The target is a DOMON-like domain-containing protein from Cyanophyceae, possibly a single domain of it. Its site is an exposed strand edge, flanked by neighbouring strands and by loops near both ends of the chain.

Target sequence: MRPFAALPENISLSISGRVTLEETWLTIAYSLSGDWEQAVILPSRSQPSRSQPSRSKRELEGARRDRLWEQTCFEFFLAWGSKPTIHTPYWEFNLSPSGDWNVFSLESYRQGPKEEAAISHLPLEVERKSKSFRLNLHRTDVSSLVSANQPLWLGVSAVVLLETGRQTFWAIAHPAPEPDFHHPGSFVLAL

Starting design, a 63-residue minibinder: MKFEDGNYVAFIRKKDGTELTIFDVIEVSEDGKYYVVETEDEIVEVPLEDIAEVIFKKAKEIN

Predicted structure:
Amino acid sequence: MRPFAALPENISLSISGRVTLEETWLTIAYSLSGDWEQAVILPSRSQPSRSQPSRSKRELEGARRDRLWEQTCFEFFLAWGSKPTIHTPYWEFNLSPSGDWNVFSLESYRQGPKEEAAISHLPLEVERKSKSFRLNLHRTDVSSLVSANQPLWLGVSAVVLLETGRQTFWAIAHPAPEPDFHHPGSFVLAL
Amino acid sequence: MKFEDGNYVAFIRKKDGTELTIFDVIEVSEDGKYYVVETEDEIVEVPLEDIAEVIFKKAKEIN
């Protein structure tokens, strides 16, 4: 993934990831590497796991929460059918390192956001290593949102809050002159 | 094979219809029975017998 603007020269960060689609079962992983531990602010867990608080890999207990993008937040956008346009309905998924999440349905480009009632839980897991931070969305059935016989289009992005208080905006593609994750030109993964 | 600028996306289609997409690929290789995809953050191993197709594209060429 690419930051929209150059990072400070004293900060080395990269974001990579993967998507797996098996019929309507979606898995996504994000990996943040480099100076992440010193330079990135991650949201605190509201309810840490009691059984394994010190392990490097942890399943998260989280709730639906609004405004997750005001902190470090991993995101993806989902559409199906023809190549997305400003008229195409889509979903926005917000995945917090805290384990909190949300899913919005949108009627068209930035229009009519509603919490998606068909999604009641997202199974999130984090893994902390000395050189990387990973957030995993475990297998999630999106059959309530998409048609299995239609192409899927994903836009993949992240908001990363630096220790300096600066927000950085990451995506696979930046089609606009400003950071704009909702832009249909950012939905570049055809599955 | 090595990818110098870290801008490449791997599209792997499996024989069972599973689709795997990996961002920011820096190197690929074969190791025994596995196709090996390396990013800055991880190594992903895919059994060679499971693979139907592999495509690499730069992120800007996906549009």
């Amino acid at each position: 993934m690419r930051p929209f603007a150059a990072l400070p020269e004293n900060i080395s960060l990269s974001i990579s990831g993967r998507v797996t689609l098996e019929e309507t079962w979606l898995t996504i992983a994000y990996s943040l590497s480099g100076d992440w531990e010193q330079a990135v602010i991650l949201p605190s867990r509201s309810q840490p796991s009691r059984s394994q608080p010190s392990r490097s890999k942890r399943e998260l207990e989280g709730a639906r929460r609004d405004r997750l993008w005001e902190q470090t937040c991993f995101e993806f956008f989902l559409a199906w059918g023809s190549k997305p346009t400003i008229h195409t309905p889509y979903w926005e998924f917000n995945l917090s390192p805290s384990g909190d999440w949300n899913v919005f349905s949108l009627e068209s480009y930035r229009q009519g956001p509603k919490e998606e009632a068909a999604i009641s839980h997202l199974p999130l897991e984090v893994e902390r290593k000395s050189k990387s931070f990973r957030l995993n969305l475990h297998r999630t059935d999106v059959s309530s949102l998409v048609s299995a016989n239609q192409p899927l289009w994903l836009g993949v992005s992240a908001v990363v809050l630096l220790e300096t208080g600066r927000q950085t905006f990451w995506a696979i593609a930046h089609p606009a002159p400003e950071p704009d994750f909702h832009h249909p030109g950012s939905f570049v993964l055809a599955l | 094979m090595k990818f110098e600028d870290g801008n490449y996306v791997a599209f792997i289609r499996k024989k069972d219809g599973t689709e795997l997409t990996i961002f920011d690929v820096i190197e690929v290789s074969e190791d025994g029975k596995y196709y090996v995809v390396e990013t800055e953050d991880e190594i992903v191993e895919v059994p060679l017998e499971d693979i139907a197709e592999v495509i690499f594209k730069k992120a800007k060429e996906i549009n």

The binder's second strand pairs with that edge: binder Glu19, Thr21 and Phe23 form backbone hydrogen bonds with target Leu21, Val19 and Gly17, respectively. Each trial mutates the incumbent, the best binder so far, and is compared with it. All structures and binding changes are computed predictions, not measurements.

## Trial 1

Does the Thr18Val variant bind more tightly or more loosely than the starting design?

Prediction: Far more tightly, and it becomes the incumbent. On the second strand, threonine only grazes target Thr20, Leu21 and Glu22, whereas valine rests against Glu22. The binder shifts, bringing its Phe23 against target Met1 and Ser16, and its Asp24 against target Ile15. Exchanging a hydroxyl for a methyl probably helps the strand settle.

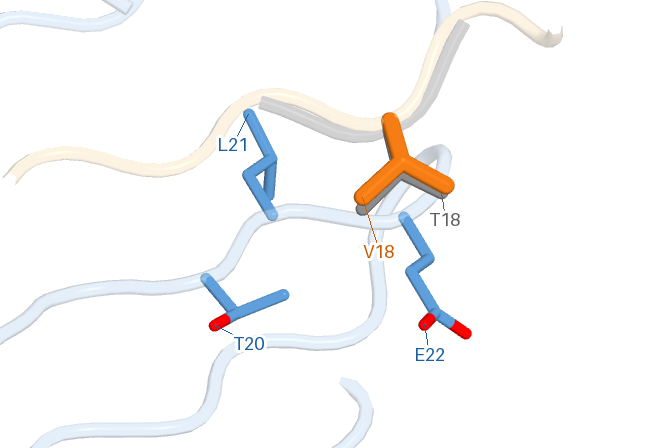
Thr18Val beside target Thr20, Leu21 and Glu22, with the old side chain gray, the new one orange and target residues blue. In every panel, a dashed line is a polar contact in that particular model; the description keeps to bonds found in a majority of the models.

## Trial 2

If Lys57Met goes into the binder, is the complex more or less stable?

Prediction: Much less stable, so the incumbent stays. The sixth-strand lysine has no lasting target contact. Methionine lies against target Thr20, Leu21 and Glu22, but with the binder docked differently, so the new packing may come at the expense of the earlier arrangement.

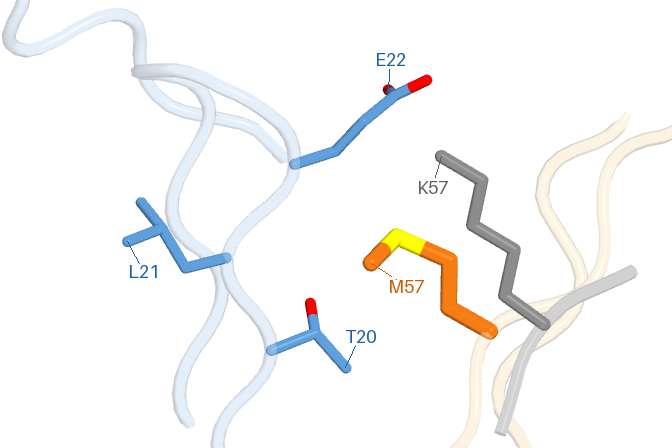
Lys57Met near target Thr20, Leu21 and Glu22, with the old binder overlaid on the new pose.

## Trial 3

Tyr8Ser with Thr21Val would impair recognition of the target. True?

Prediction: True, and the pair is dropped. Binder loop position 8 makes no consistent contact with either side chain. Binder Thr21 pairs with target Val19 and leans on Leu189, contacts that vanish as the variant repositions. Valine normally suits strands, and the contacts do not explain the move.

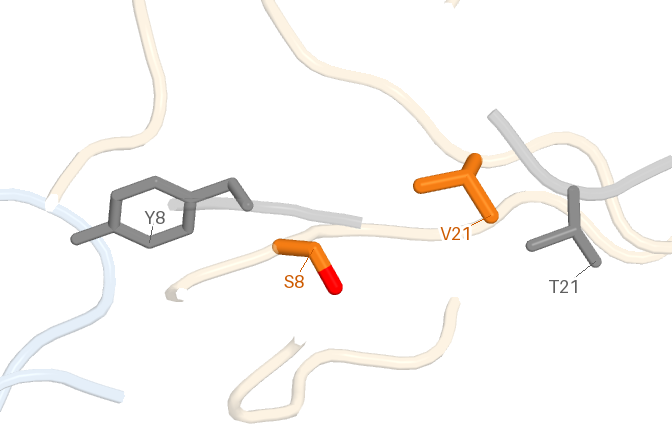
Thr21Val and Tyr8Ser, with the old binder overlaid on the new pose.

## Trial 4

Should I expect Gly6Lys to leave binding intact, or change it?

Prediction: Change it, greatly for the worse; the incumbent stands. This loop glycine has no regular target partner, while lysine brushes target Arg18 in a different docking. So faint a contact leaves the loss unexplained.

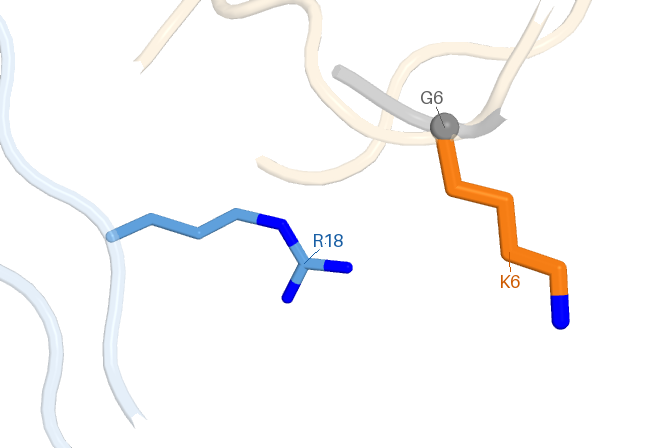
Gly6Lys near target Arg18, with the old binder overlaid on the new pose.

## Trial 5

What is the binding consequence of Asp24Met?

Prediction: Decline. The loop aspartate, which is retained, hydrogen-bonds to the backbone of target Met1 and sits against Ile15 and Ser16. Methionine holds none of these, and the binder lies differently. A short polar side chain probably fits this spot better than a long, greasy one.

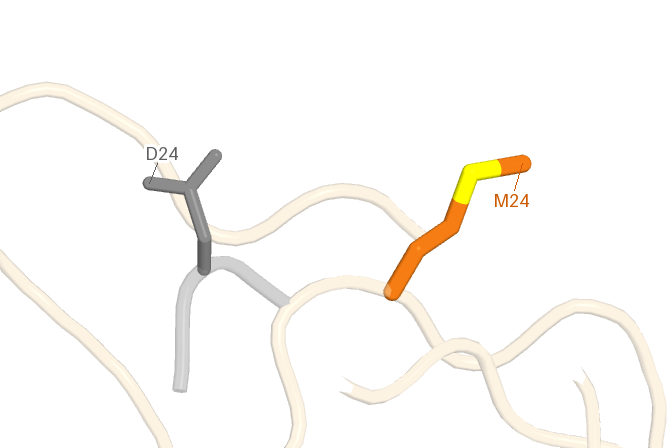
Asp24Met, with the old binder overlaid on the new pose.

## Trial 6

Could you tell me whether the Glu40Gln variant binds more tightly or more loosely than the incumbent?

Prediction: More loosely, so it is set aside. The loop glutamate skims target Ser14, Ser16 and Ser33; neutral glutamine has no persistent contact. Binder Asp24 also loses its bond to target Met1, and binder Ala59 leaves target Ile172. Which change matters, if any, is unclear.

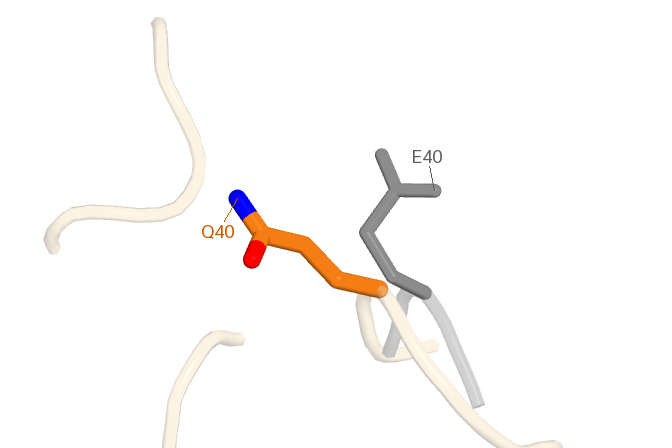
Glu40Gln, with the old binder overlaid on the new pose.

## Trial 7

With Gly6Lys and Thr21Val together, is the complex more or less stable?

Prediction: More stable, and both mutations join the incumbent. Binder Lys6 lightly touches target Arg2 and Ser14. Binder Val21 keeps the backbone pairing with target Val19 and reaches Leu191 as well as Leu189, a plausible match for a nonpolar side chain. Binder Glu40 also settles against target Ser33. Both mutations appear in earlier losing variants, so their effects seem to depend on context.

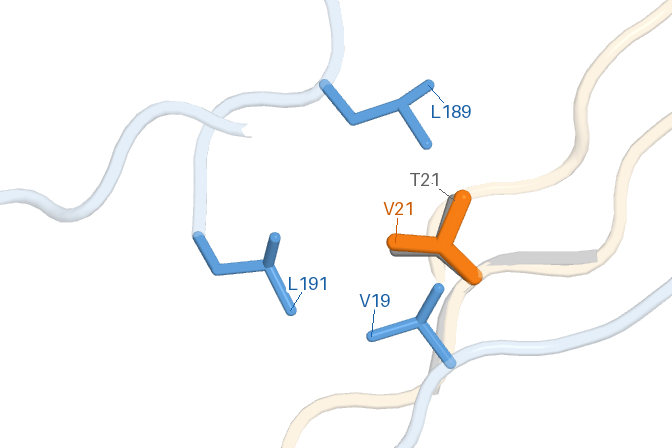
Thr21Val with target Val19, Leu189 and Leu191.

## Trial 8

Combining Val21Glu, Phe23Val and Ile62Leu would impair recognition. True?

Prediction: True, severely, and none is kept. No reliable docking emerges. In the incumbent, Val21 covers target Leu189 and Leu191, Phe23 reaches target Val156 and Ile172, and loop residue Ile62 meets target Val188. Adding charge and removing a ring could both spoil this hydrophobic fit, though their effects cannot be separated.

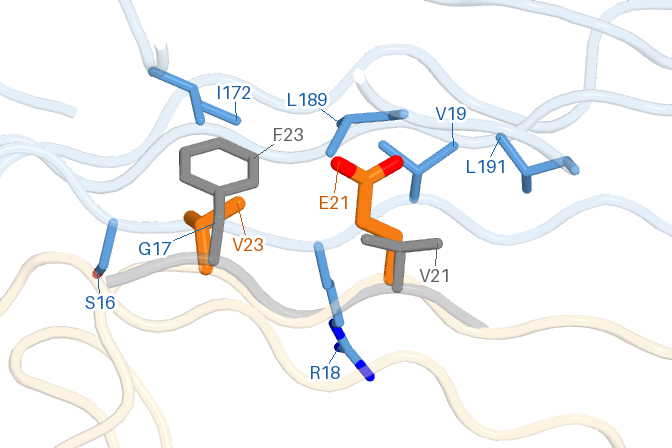
Phe23Val and Val21Glu overlaid on the earlier pose, near target Gly17, Val19, Ile172, Leu189 and Leu191.

## Trial 9

Should I expect Tyr8Ser, Phe11Gln and Lys57Met to leave binding intact, or change it?

Prediction: Change it, for the better; all three carry forward. On the first strand, position 11 trades packing against target Leu189 for a hydrogen bond to the Ala190 backbone, a natural role for an amide. Binder Met57 now grazes target Val188 and Leu189, while binder position 8 remains unengaged.

Binder Asn7 gains bonds to the backbone of target Met1 and Ile172, although binder Glu40, Ala59 and Ile62 lose packing contacts. The new hydrogen bonds may outweigh those losses, but no single mutation can take the credit.

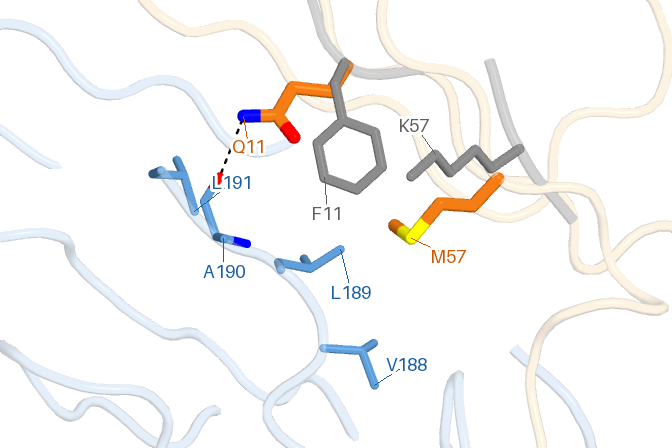
Phe11Gln and Lys57Met with target Val188, Leu189, Ala190 and Leu191.

## Trial 10

What verdict describes the binding consequence of Val9Asp with Ile12Val?

Prediction: Decline. It is steep, with no dependable placement, and the incumbent stays. Both positions lie on the first strand, where Val9 presses against target Ile172 and Ile12 has no lasting contact. Putting a charge beside that isoleucine is the likelier cause.

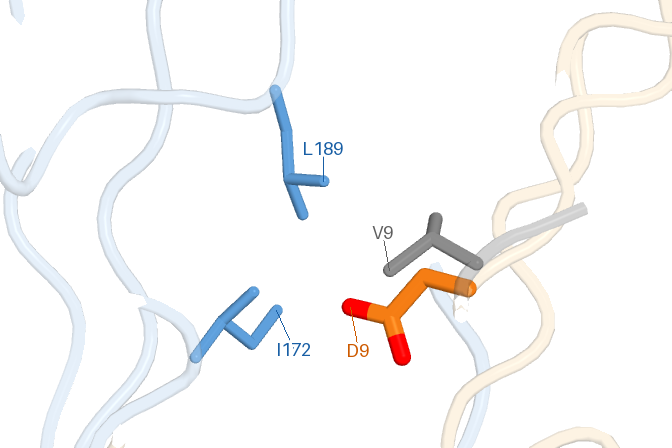
Val9Asp overlaid on the earlier pose, near target Ile172 and Leu189.

## Trial 11

Does the Val44Ile variant bind more tightly or more loosely than the incumbent?

Prediction: Neither; it binds about as well and is not adopted. Either fifth-strand side chain merely brushes target Arg18, so the extra carbon apparently adds little.

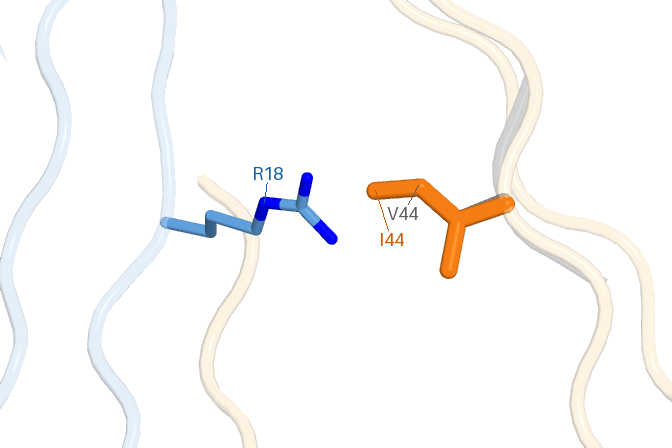
Val44Ile beside target Arg18.

## Trial 12

If Asp5Ser, Glu40Lys and Val44Ile go in, is the complex more or less stable?

Prediction: About equally stable, so the incumbent remains. Binder loop position 5 stays unengaged, position 40 still skims target Ser14 and Ser33 despite its reversed charge, and position 44 still grazes target Arg18. Hydrogen bonds from binder Asp24 to target Met1 and binder Ile62 to target Arg2 disappear, suggesting that neither is essential.

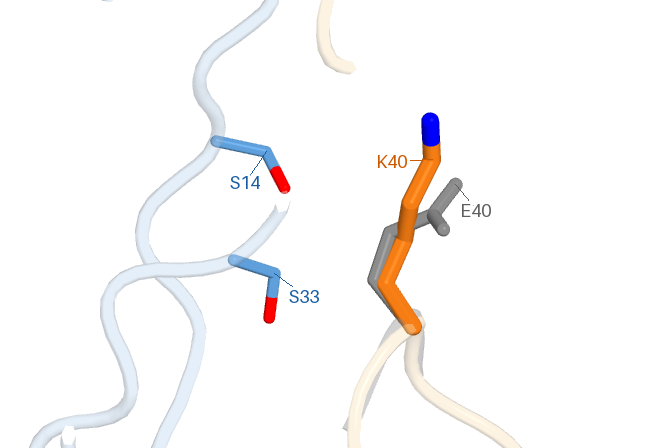
Glu40Lys beside target Ser14 and Ser33.

## Trial 13

Glu19Thr with Asp41Leu would impair recognition. True?

Prediction: True, by a wide margin, and both are discarded. Binder position 19 keeps its backbone bond to target Leu21 but stops touching Leu191. The loop aspartate hydrogen-bonds to target Ser31 and Ser132 and forms a salt bridge with Lys129; leucine simply lies against target Glu127, Lys129, Ser132 and Arg134, probably a poor match for so polar a patch. Elsewhere, binder Asn7 and Val21 lose contacts while Asp24, Ile62 and Asn63 gain some.

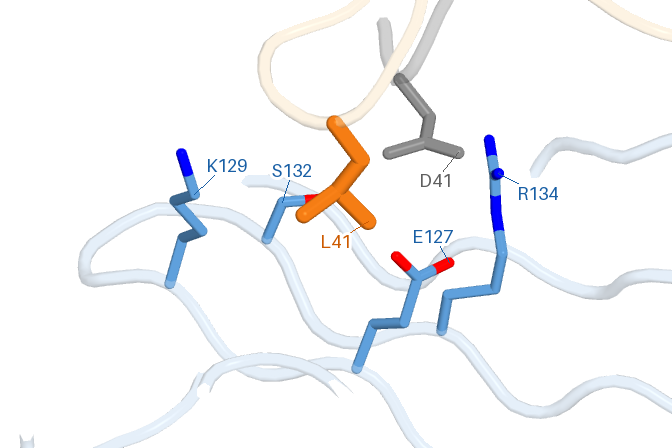
Asp41Leu near target Glu127, Lys129, Ser132 and Arg134, with the old binder overlaid on the new pose.

## Trial 14

Should I expect Asn7Asp, Leu20Arg and Phe23Ile to preserve binding, or change it?

Prediction: Change it, much for the worse; none is kept. The binder docks differently, and all three positions disengage. Lost are Asn7's bonds to target Met1 and Ile172, Leu20's packing against target Arg18, and Phe23's seat among target Gly17, Tyr30, Val156 and Ile172. Repulsion between the arginines or removal of the ring could contribute.

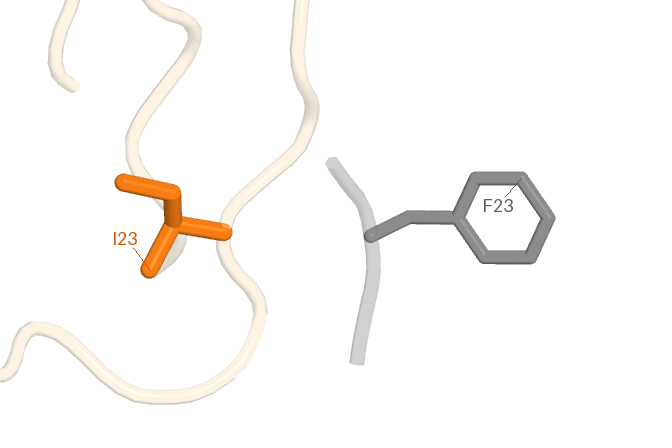
Phe23Ile, with the old binder overlaid on the new pose.

## Trial 15

What is the binding consequence of Asn7Tyr, Phe23His and Val44Trp?

Prediction: Decline. The drop is large, no trustworthy docking appears, and the incumbent holds. Tyrosine removes the amide that bonds to target Met1 and Ile172, histidine brings polarity toward target Val156, and tryptophan adds bulk near target Arg18. Any of these might be responsible.

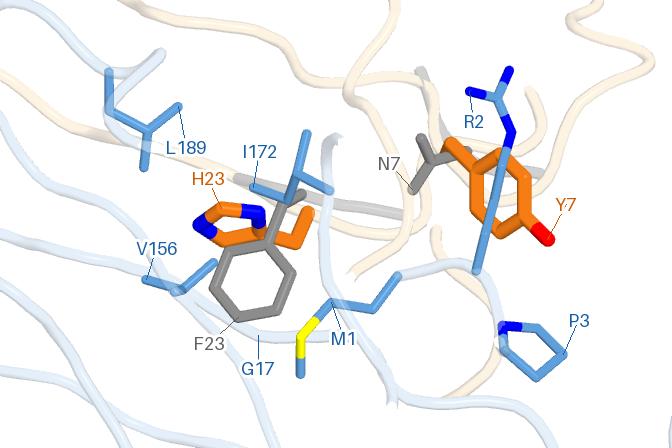
Phe23His and Asn7Tyr overlaid on the earlier pose, near target Met1, Arg2, Gly17, Val156 and Ile172.

## Trial 16

Does a variant with Glu19Asp, Val21Lys and Phe23Val bind more tightly or more loosely?

Prediction: Far more loosely, and it is dropped. The binder repositions, and these second-strand residues lose their pairing with target Leu21, Val19 and Gly17, along with their packing. The backbone bonds probably need support from side chains that suit the adjoining hydrophobic surface.

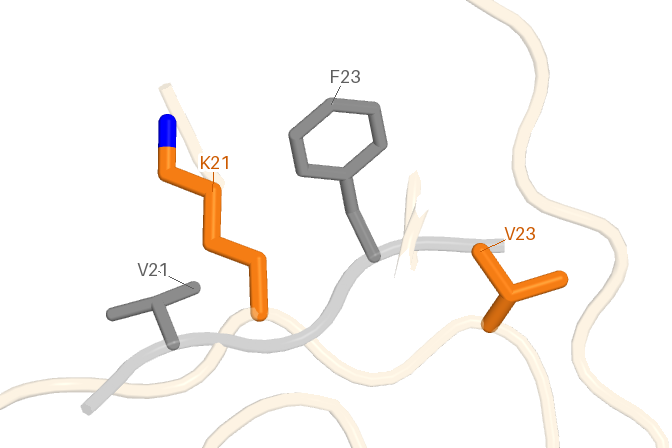
Phe23Val and Val21Lys, with the old binder overlaid on the new pose.

## Trial 17

With Val9Pro, Phe23His and Glu40Gln, is the complex more or less stable?

Prediction: Much less stable, with no convincing placement, so the incumbent stays. Binder Val9 and Phe23 both rest on target Ile172, while binder Glu40 is peripheral. Proline may distort the first strand and histidine may suit the nonpolar surface poorly, but neither effect is isolated.

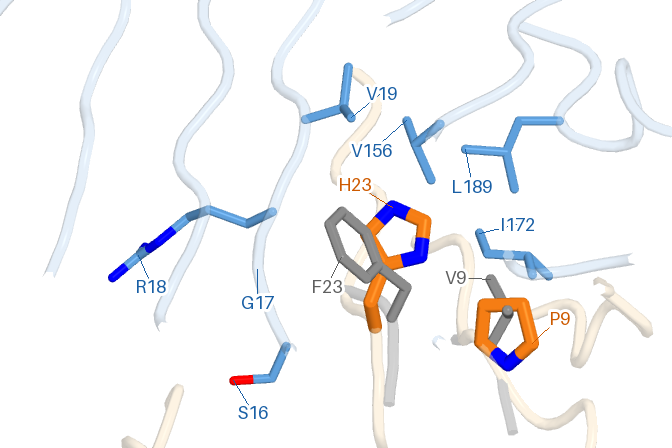
Phe23His and Val9Pro overlaid on the earlier pose, near target Gly17, Val156, Ile172 and Leu189.

## Trial 18

Val9Asp with Gln11Phe would impair recognition. True?

Prediction: True, heavily, and neither is adopted. The variant cannot be placed reliably. Restoring phenylalanine removes the amide that bonds to target Ala190, but earlier incumbents dock with phenylalanine there. Suspicion therefore falls again on aspartate beside target Ile172.

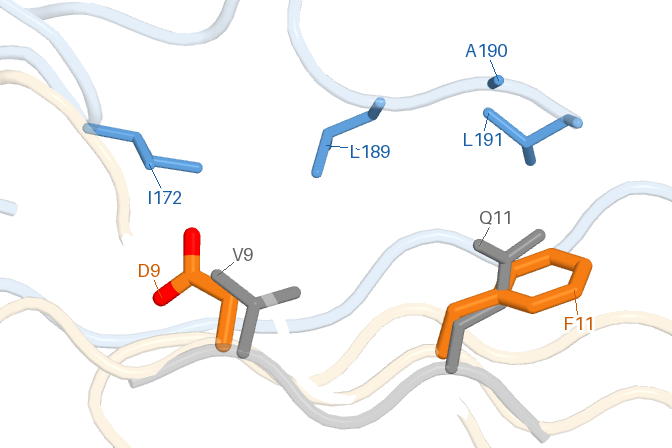
Val9Asp and Gln11Phe overlaid on the earlier pose, near target Ile172, Leu189, Ala190 and Leu191.

## What does this target want from a binder?

The best design overall comes from trial 9. It carries Gly6Lys, Tyr8Ser, Phe11Gln, Thr18Val, Thr21Val and Lys57Met, and is predicted to bind far better than the start, with a confidently modelled interface.

Final sequence: MKFEDKNSVAQIRKKDGVELVIFDVIEVSEDGKYYVVETEDEIVEVPLEDIAEVIFMKAKEIN

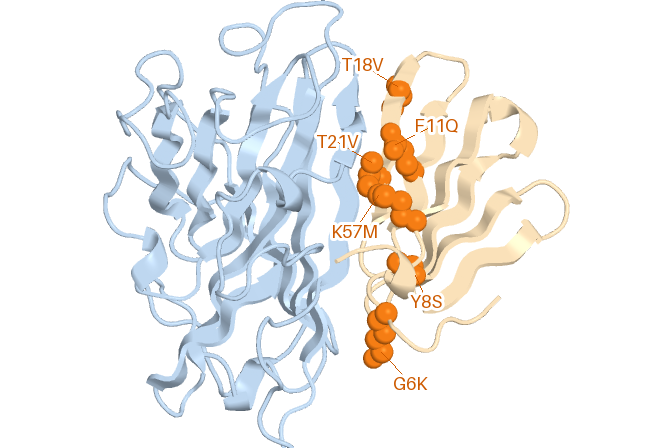
The final complex, with the target pale blue, the binder pale orange and side chains that differ from the start as orange spheres.

The predictions favor a binder strand paired with target Gly17, Val19 and Leu21 and supported by nonpolar side chains: valine at 18, the only improvement isolated; valine at 21, against target Leu189 and Leu191; and phenylalanine at 23, against target Val156 and Ile172. Binder Val9 adds to that packing.

Around this core they favor polar partners. Binder Asn7, Gln11 and Asp24 bond to the target's backbone, binder Asp41 pairs with target Lys129, and binder Glu42, never varied, pairs with target Arg18 and Arg134.

They disfavor methionine at binder position 24, as well as variants with charge at 9 or 21, proline at 9, leucine at 41, or valine, isoleucine or histidine at 23, although these appear only in combinations. Gly6Lys and Lys57Met each lose alone yet belong to the best design, so the predictions favor them only in context.